# Reshaping a nanobody interface against a DOMON domain-containing protein

The target was a DOMON domain-containing protein from Cyanophyceae.

Target sequence: MAKKVVGIHLVCRQRLRVEELGNGKFKSGHWKIAESSANTAQYLALHESKNQPSYKQGIIEKWERSSERPDRIIFYVKATDEQKEWVGGGTGEKGYLWSDE

Starting nanobody, numbered sequentially along its chain: EVQLVESGGGVVQPGRSLRLSCAASGFAFSGNLVHWVRQAPGKGLEWIGNIGRGGIKDYNPSLKSLVTISRDDSTNTLYLQMNSLRAEDTAIYYCARPNDDDDDDDDYFGGVSWGKGTLVTVSS

Here is the predicted structure of the unmutated complex.
Amino acid sequence: MAKKVVGIHLVCRQRLRVEELGNGKFKSGHWKIAESSANTAQYLALHESKNQPSYKQGIIEKWERSSERPDRIIFYVKATDEQKEWVGGGTGEKGYLWSDE
Amino acid sequence: EVQLVESGGGVVQPGRSLRLSCAASGFAFSGNLVHWVRQAPGKGLEWIGNIGRGGIKDYNPSLKSLVTISRDDSTNTLYLQMNSLRAEDTAIYYCARPNDDDDDDDDYFGGVSWGKGTLVTVSS
């Protein structure tokens, strides 16, 4: 039916929004991402810039709304080793990989 | 008002050790993700490491053997211990904290509080 977001790519300079949780897991927030995208996305990839592969990436296990910034999302991620190339053609610092339908 | 003030920089001989401090006001380090970052002359920012709310530390792999991050919750002070200093460690050292109360829609920097930095010069 409709295409859905399966991957989220974000510019996250200097790991400033990466918090290690132990056991190969991390969280990253407070990102301004639509809940519909957060609900369908399978992976998160964090990049220093759009022209570099991701330095931190993994499978999204859950998300929550930030209590400090209610319009923002915190992702909980199981880290993986496979770096991702940037995806998305817009001018902003968010990119989305969409599913085929 | 959130403020971060780094100190402890200066001129130091190669091979020596140095401990930098970052004092915070307006928030508690124990409740925040906080980072050390540096900038060598004429270069971009280089992430050194961080310490999360639960005390879990993460380091730049290239620096992990040379640095240790700690904090003292009773004095609200973040520390960077650097060992076996080399000339290439000459840089301005900053502490940084993501700003949870930022209303800016620009996700580029995400509302980060930075100190003014402290200069470390490694020179014989």
């Amino acid at each position: 039916m409709a295409k859905k977001v399966v991957g989220i790519h974000l510019v996250c300079r200097q790991r400033l929004r990466v918090e290690e949780l132990g056991n190969g897991k991390f969280k990253s927030g407070h990102w301004k991402i639509a809940e519909s995208s957060a609900n369908t996305a399978q992976y998160l990839a964090l990049h220093e810039s759009k022209n570099q592969p991701s330095y931190k990436q993994g499978i999204i296990e859950k998300w929550e709304r930030s209590s400090e910034r209610p319009d923002r999302i915190i992702f909980y991620v199981k880290a993986t080793d496979e770096q991702k190339e940037w995806v998305g053609g817009g001018t902003g610092e968010k990119g989305y990989l969409w599913s085929d339908e | 008002e959130v403020q971060l003030v780094e100190s402890g920089g200066g001129v130091v001989q190669p091979g020596r050790s140095l401990r930098l401090s970052c004092a915070a006001s307006g928030f508690a380090f124990s409740g925040n993700l906080v980072h050390w970052v540096r900038q060598a002359p004429g270069k971009g920012l280089e992430w050194i490491g961080n310490i999360g709310r639960g005390g879990i530390k993460d380091y730049n792999p290239s620096l992990k053997s040379l640095v240790t991050i700690s904090r003292d919750d009773s004095t609200n002070t973040l520390y960077l211990q650097m060992n076996s200093l080399r000339a290439e460690d000459t840089a301005i050292y900053y502490c940084a904290r993501p700003n949870d109360d930022d209303d800016d829609d620009d996700d580029y920097f995400g509302g980060v509080s930075w100190g003014k930095g402290t200069l470390v010069t490694v020179s014989s």

Every structure and every verdict on binding here came from a computed prediction of the interface, and none was measured.

## CDR3 and CDR1 around target Arg17

The first mutant carried Asp102→Tyr in the binder's CDR3, and the modelled interface improved greatly. The starting nanobody could not be placed on the target with confidence, whereas the mutant could, with Tyr102 just grazing target Arg17 and Arg72. Such light contacts hardly explain so large a gain. Removing a charge from a long run of aspartates may have eased repulsion within the loop, or the ring may have helped it settle. This mutant became the template, the design on which further changes were made.

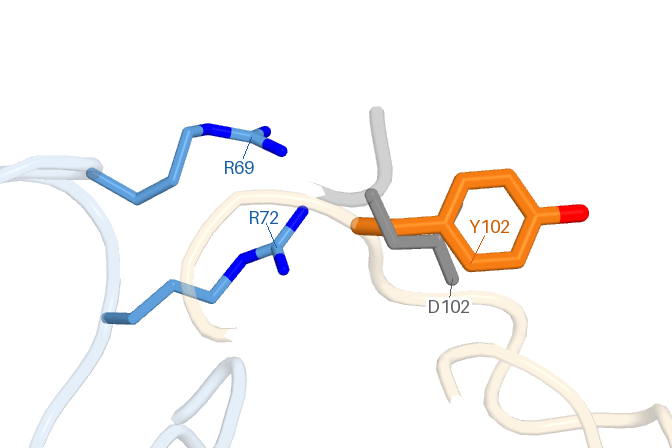
Binder Asp102→Tyr beside target Arg69 and Arg72, with the old side chain in gray, the new one in orange and the target's residues in blue. The close-ups each come from a single predicted structure, whose polar contacts are dashed; only those that persist from model to model count as bonds in the text.

With Leu33→Asn + Asp100→Glu + Phe109→Tyr, the modelled interface improved again. In CDR1, Leu33 had rested against target Arg17 and Glu19, while Asn33 kept the Glu19 contact and hydrogen-bonded to the backbone of target Val18, in a strand. In CDR3, the longer Glu100 gave up a hydrogen bond to target His30 but still lay against it, and reached the backbone of target Glu68, Arg69 and Arg72's surroundings. Tyr109 kept the phenylalanine's contacts with target Gln14 and Leu16 and added Arg13.

Together these gains apparently outweighed a lost salt bridge between binder Arg53 and target Glu19, although this mutant could not separate their contributions. All three changes entered the template.

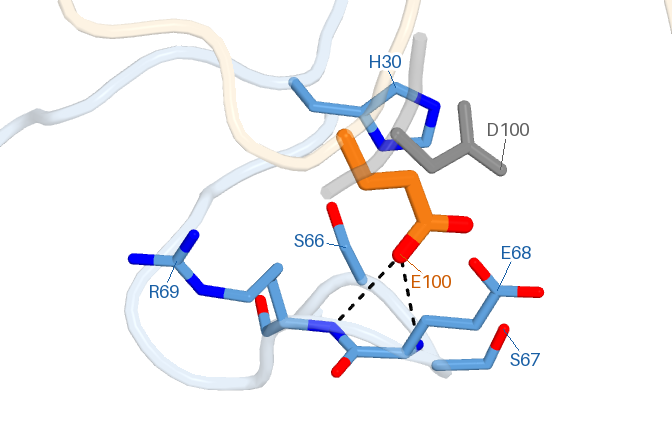
Binder Asp100→Glu with target His30 and Ser66 through Arg69.

## The target loop from Cys12 to Arg17 and the adjoining strand

Tyr108→Gln, in CDR3, made the modelled interface deteriorate sharply. Tyr108 had lain against target Cys12, Arg13 and Leu16 and hydrogen-bonded to the backbone of Arg13. With glutamine, no reliable pose emerged. Glutamine can also form hydrogen bonds, so the missing ingredient was probably the reach and broad, rigid surface of the ring. The template kept its tyrosine.

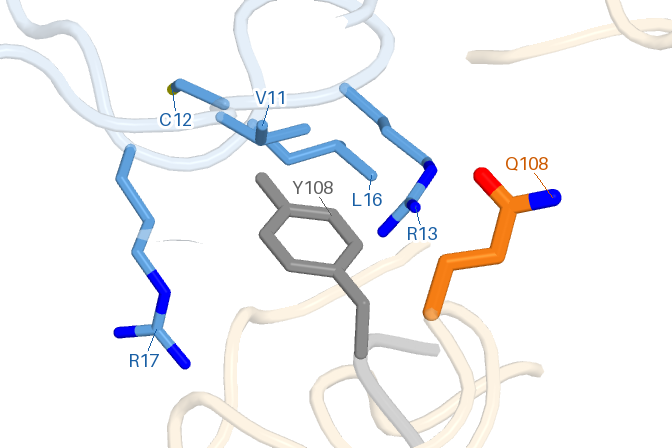
Binder Tyr108→Gln among target Val11, Cys12, Arg13, Leu16 and Arg17.

The next mutant, His35→Leu + Asn99→Val + Asp104→Tyr, brought a large deterioration of the modelled interface. In the template, His35 of CDR1 touched target Leu16 and hydrogen-bonded to its backbone. In CDR3, Asn99 made a backbone hydrogen bond with target Arg17, and Asp104 formed a salt bridge with target Lys94. The mutant had no dependable placement and was dropped. Leucine cannot supply histidine's hydrogen bond and tyrosine lacks aspartate's charge, but no single change could be blamed.

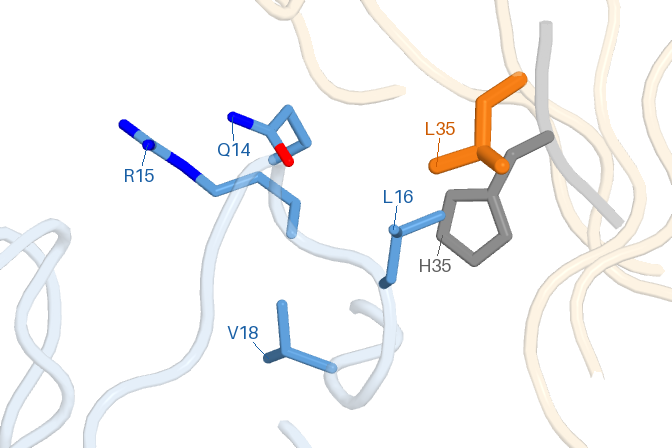
Binder His35→Leu facing target Gln14, Arg15, Leu16 and Val18.

When Tyr109→Leu was tried alone, the modelled interface deteriorated severely. The tyrosine had spread across target Arg13, Gln14 and Leu16, and without it the binder's position became uncertain. Both phenylalanine and tyrosine had supported a defined pose, which suggests that this patch suits a flat aromatic ring better than a branched hydrophobic group. Tyr109 stayed.

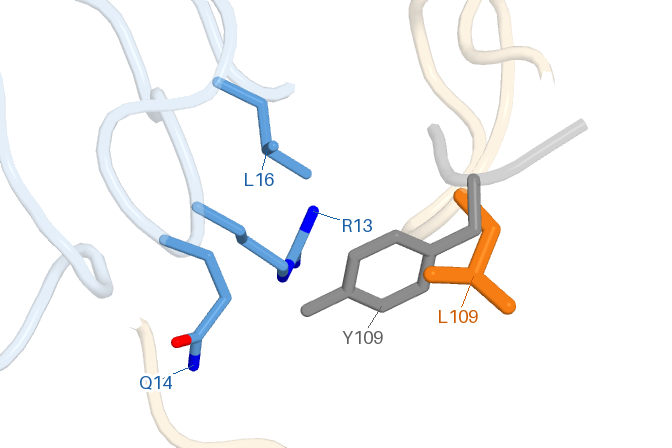
Binder Tyr109→Leu against target Arg13, Gln14 and Leu16.

Under Asn33→Asp + Asp58→Glu + Val112→Asn, the modelled interface also deteriorated greatly. Asn33 had bonded to the backbone of target Val18 beside Glu19, Asp58 of CDR2 had sat against target Glu20 despite their like charges, and Val112 of CDR3 had only brushed target Leu16. No trustworthy pose remained. A new acid beside Glu19 and a longer one beside Glu20 plausibly increased repulsion from this acidic strand, though neither was tested alone. The template was unchanged.

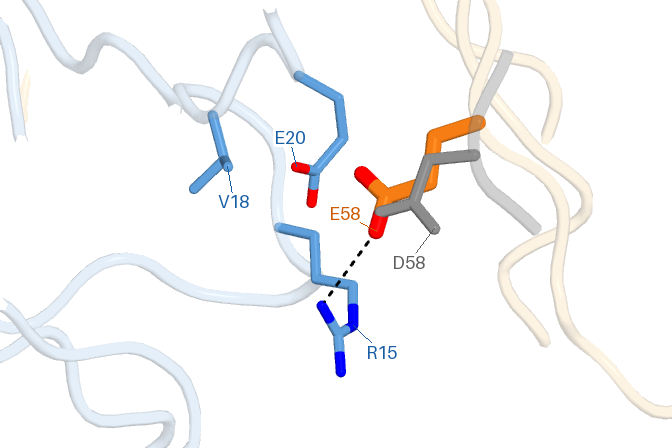
Binder Asp58→Glu near target Arg15, Val18 and Glu20.

Pro98→Met, near the start of CDR3, caused a steep deterioration of the modelled interface. Methionine touched target Leu16 and Arg17 just as proline had, and binder Tyr109 even gained a hydrogen bond to target Gln14. The losses lay next door: binder Asn99 lost its backbone hydrogen bond with target Arg17, and binder Glu100 no longer pressed against target Glu68 or bonded to its backbone. Proline restricts the main chain, so it probably held these neighbours in position. It was retained.

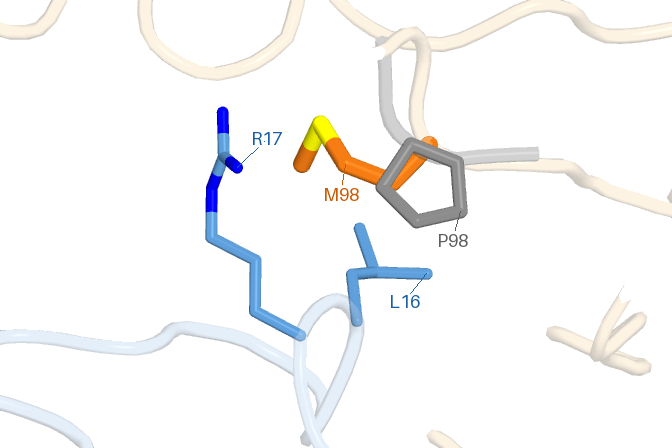
Binder Pro98→Met alongside target Leu16 and Arg17.

The single change His35→Glu followed, and the modelled interface deteriorated drastically. Histidine had both touched target Leu16 and bonded to its backbone, while the glutamate mutant could not be positioned reliably. Neither a charged glutamate nor the leucine tried earlier can donate a side-chain hydrogen bond, so a need for a donor of histidine's shape would fit both results. His35 remained in the template.

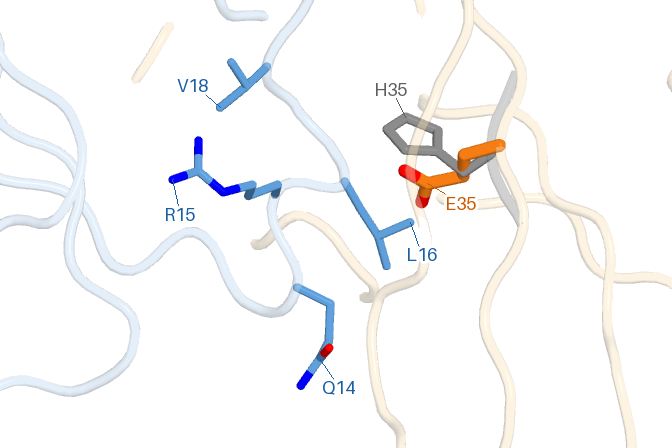
Binder His35→Glu, laid onto the template's pose, with target Gln14, Arg15, Leu16 and Val18.

## CDR3 beside target His30 and Glu68

Combining Pro98→Val + Glu100→Asp + Tyr109→Gln made the modelled interface deteriorate heavily. The original residues had covered two parts of the target, with Pro98 and Tyr109 on the loop around Leu16, and Glu100 on His30, Glu68 and Arg69. The mutant yielded no credible pose and was discarded. It had given up proline's rigidity, glutamate's reach and an aromatic ring at once, and any of these could have mattered.

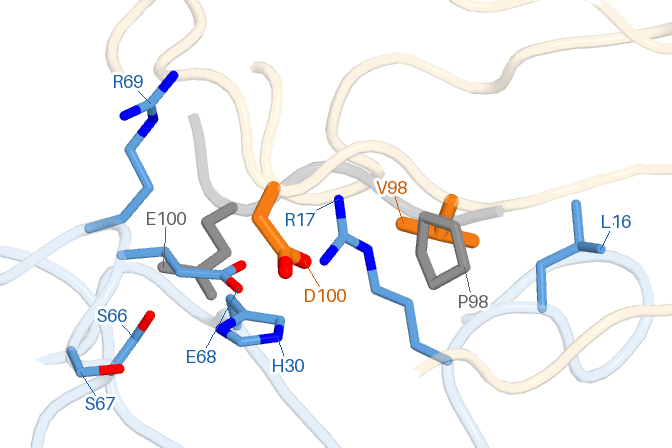
Binder Pro98→Val + Glu100→Asp with target Leu16, Arg17, His30 and Ser66 through Arg69.

With Glu100→Asp on its own, the modelled interface deteriorated, though less severely. Aspartate still touched target His30 and found a hydrogen bond to Ser66, but lost glutamate's backbone-mediated bonds with target Glu68, Arg69 and Arg72. Binder Asp101 also lost its backbone hydrogen bond with Arg72, and closer contact between binder Val112 and target Leu16 did not compensate. Both acids lay near the negative charge of Glu68, so the difference was probably the reach of one extra methylene group. The template kept Glu100.

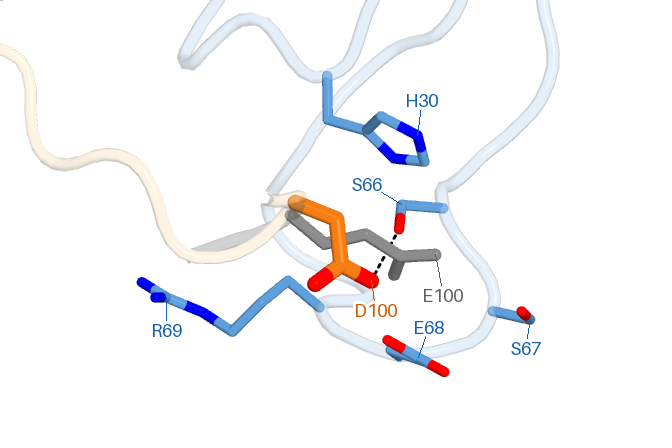
Binder Glu100→Asp next to target His30, Ser66, Ser67, Glu68 and Arg69.

## The middle of CDR3 and its flanks

Asp104→Thr improved the modelled interface. Aspartate had contacted only target Lys94, forming a salt bridge with it. Threonine gave up that charge pair but nestled against target Trp31, Glu93 and Lys94, and binder Asp103 gained close contact with target Lys32. A small, neutral side chain with a methyl group plausibly suits a site bordered by a tryptophan and a glutamate better than an acid does. Thr104 joined the template.

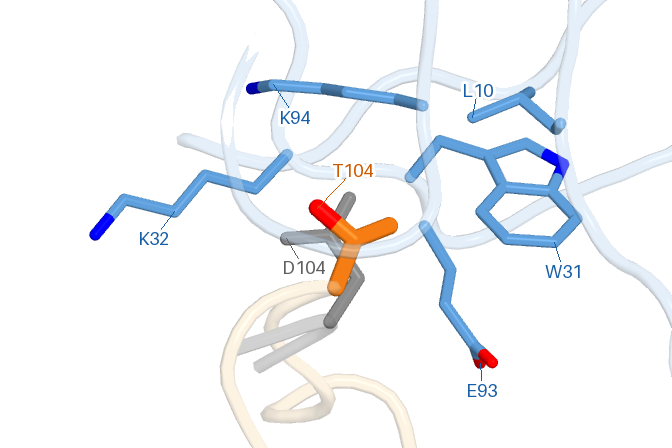
Binder Asp104→Thr amid target Leu10, Trp31, Lys32, Glu93 and Lys94.

At the neighbouring position, Asp103→Glu led to a large deterioration of the modelled interface. Asp103 had lain against target Lys32 and formed a salt bridge with it, and the glutamate mutant had no well-defined pose. The charge was the same, so length or backbone preference was the likely cause. The very substitution that was favored at position 100 was disfavored here, and Asp103 stayed.

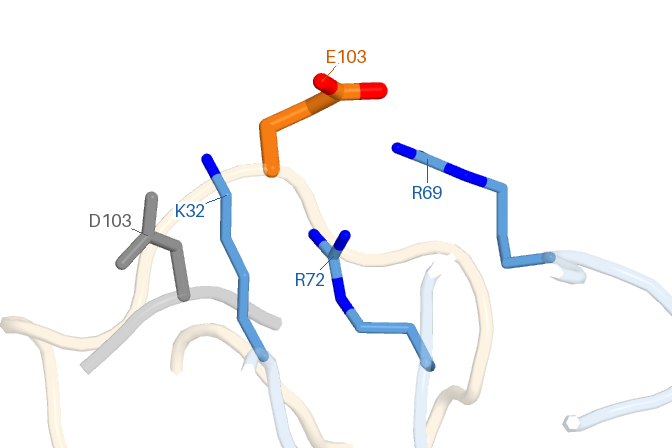
Binder Asp103→Glu, superimposed on the template's pose, with target Lys32, Arg69 and Arg72.

After Tyr102→Asp + Tyr108→Phe + Val112→Glu, the modelled interface deteriorated sharply. In the template, Tyr102 now rested on target Arg17 and Trp31 and made a backbone hydrogen bond with Arg72. Tyr108 bonded to the backbone of target Arg13, and Val112 lightly touched target Leu16. The changes removed a ring and a hydroxyl and added two acids to an already acidic loop. The prediction settled on no firm pose, leaving each change's share unclear, and none was kept.

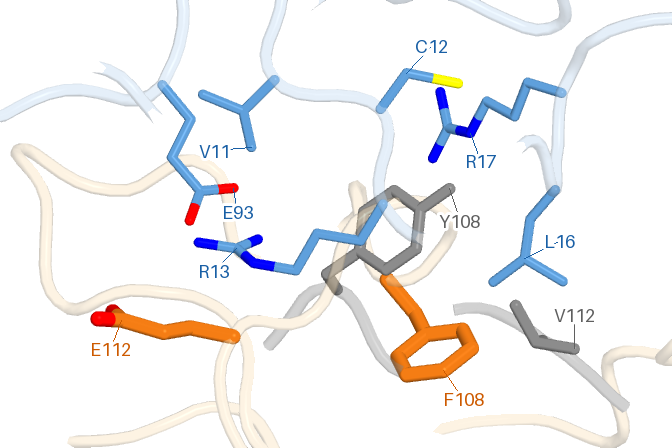
Binder Tyr108→Phe + Val112→Glu with target Val11, Cys12, Arg13, Leu16, Arg17 and Glu93.

Asp105→Leu made the modelled interface deteriorate greatly. Aspartate had only skimmed target Gly92, and leucine found no consistent partner, so local contacts do not explain the result. The binder shifted, however, breaking the salt bridges from its Asp58 to target Arg15 and from its Arg97 to target Glu68, and pulling its Pro98 off target Arg17. Asp105 may have supported the loop's shape or suited a solvent-exposed position. It stayed in the template.

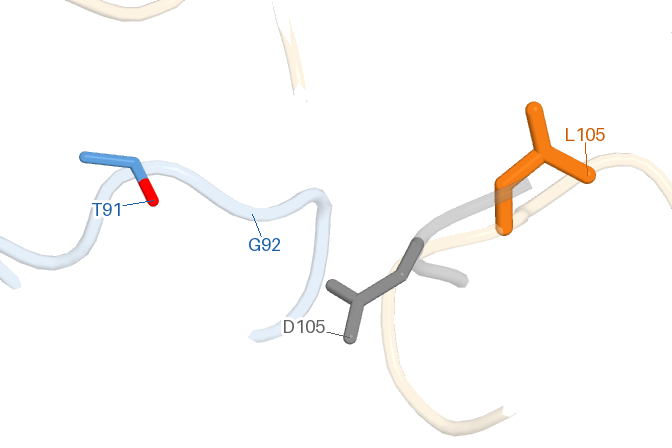
Binder Asp105→Leu near target Thr91 and Gly92.

The lone reversion Tyr102→Asp produced a severe deterioration of the modelled interface. Without the ring that had lain on target Arg17 and Trp31, the nanobody again could not be placed with confidence. This mirrored the first mutant and showed that the changes adopted since had not made Tyr102 dispensable. It also meant that this reversion could account for the earlier triple mutant containing it, leaving Phe108 and Glu112 unjudged. The template kept Tyr102.

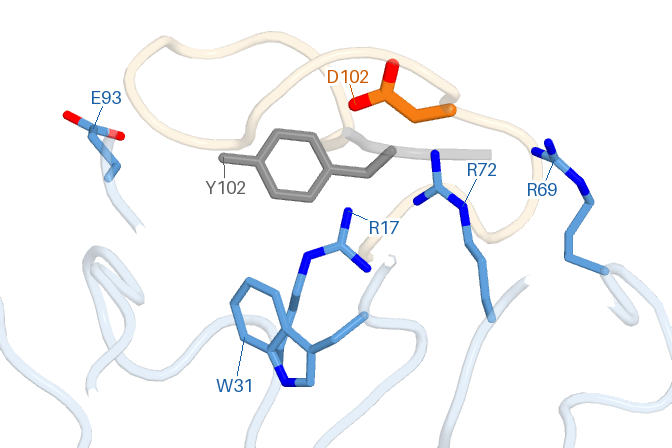
Binder Tyr102→Asp among target Arg17, Trp31, Arg69, Arg72 and Glu93.

With Asn33→Pro + Glu100→Asp + Thr104→Asp, the modelled interface deteriorated steeply. Pro33 lacked asparagine's hydrogen bond and only grazed target Val18 and Glu19. Asp100 made a backbone hydrogen bond with target Arg69 but lost glutamate's packing, and Asp104 regained the salt bridge to target Lys94 while leaving Trp31 and Glu93.

The pose moved as well. Binder Val112 settled onto target Leu16, but binder Arg97 lost its salt bridge to target Glu68, and binder Asp101 lost its contacts with target Arg69 and Arg72. Aspartate had already fared worse at both 100 and 104 in single comparisons, so the proline's own cost remained unknown. The mutant was set aside.

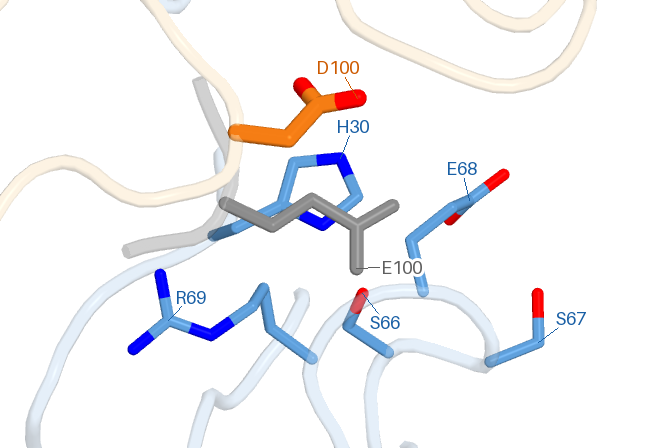
Binder Glu100→Asp shown with target His30 and the loop from Ser66 to Arg69.

## The whole interface

The best design was the template that followed the threonine change. It carried Leu33→Asn + Asp100→Glu + Asp102→Tyr + Asp104→Thr + Phe109→Tyr, and its modelled interface was confidently predicted and greatly improved over the start.

Final nanobody: EVQLVESGGGVVQPGRSLRLSCAASGFAFSGNNVHWVRQAPGKGLEWIGNIGRGGIKDYNPSLKSLVTISRDDSTNTLYLQMNSLRAEDTAIYYCARPNEDYDTDDDYYGGVSWGKGTLVTVSS

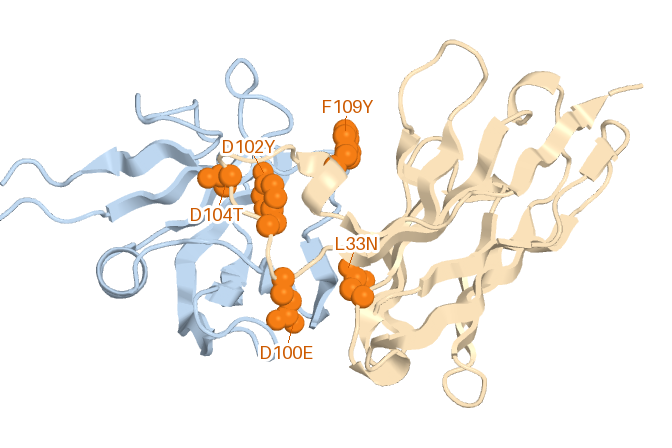
The whole final complex, with the target in pale blue, the binder in pale orange and the side chains that differ from the start as orange spheres.

Against the target's Cys12 to Arg17 loop and the adjoining strand, the predictions favored aromatic rings at binder positions 108 and 109, proline at 98, and side chains able to hydrogen-bond to the target's backbone. These were His35 and Asn33, though the latter was never tested alone. Binder Trp47 and Trp114 added framework packing on that loop, and salt bridges joined binder Asp58 to target Arg15 and binder Arg97 to target Glu68.

Along the middle of CDR3, the predictions favored the reach of glutamate at 100, tyrosine at 102 against target Arg17 and Trp31, the short acid at 103 for target Lys32, and a small, neutral threonine at 104. They disfavored removing the aromatic rings, placing an acid at 35 or 102, exchanging aspartate and glutamate as though they were equivalent, and putting methionine at 98 or leucine at 105, where the original residues probably shaped the loop.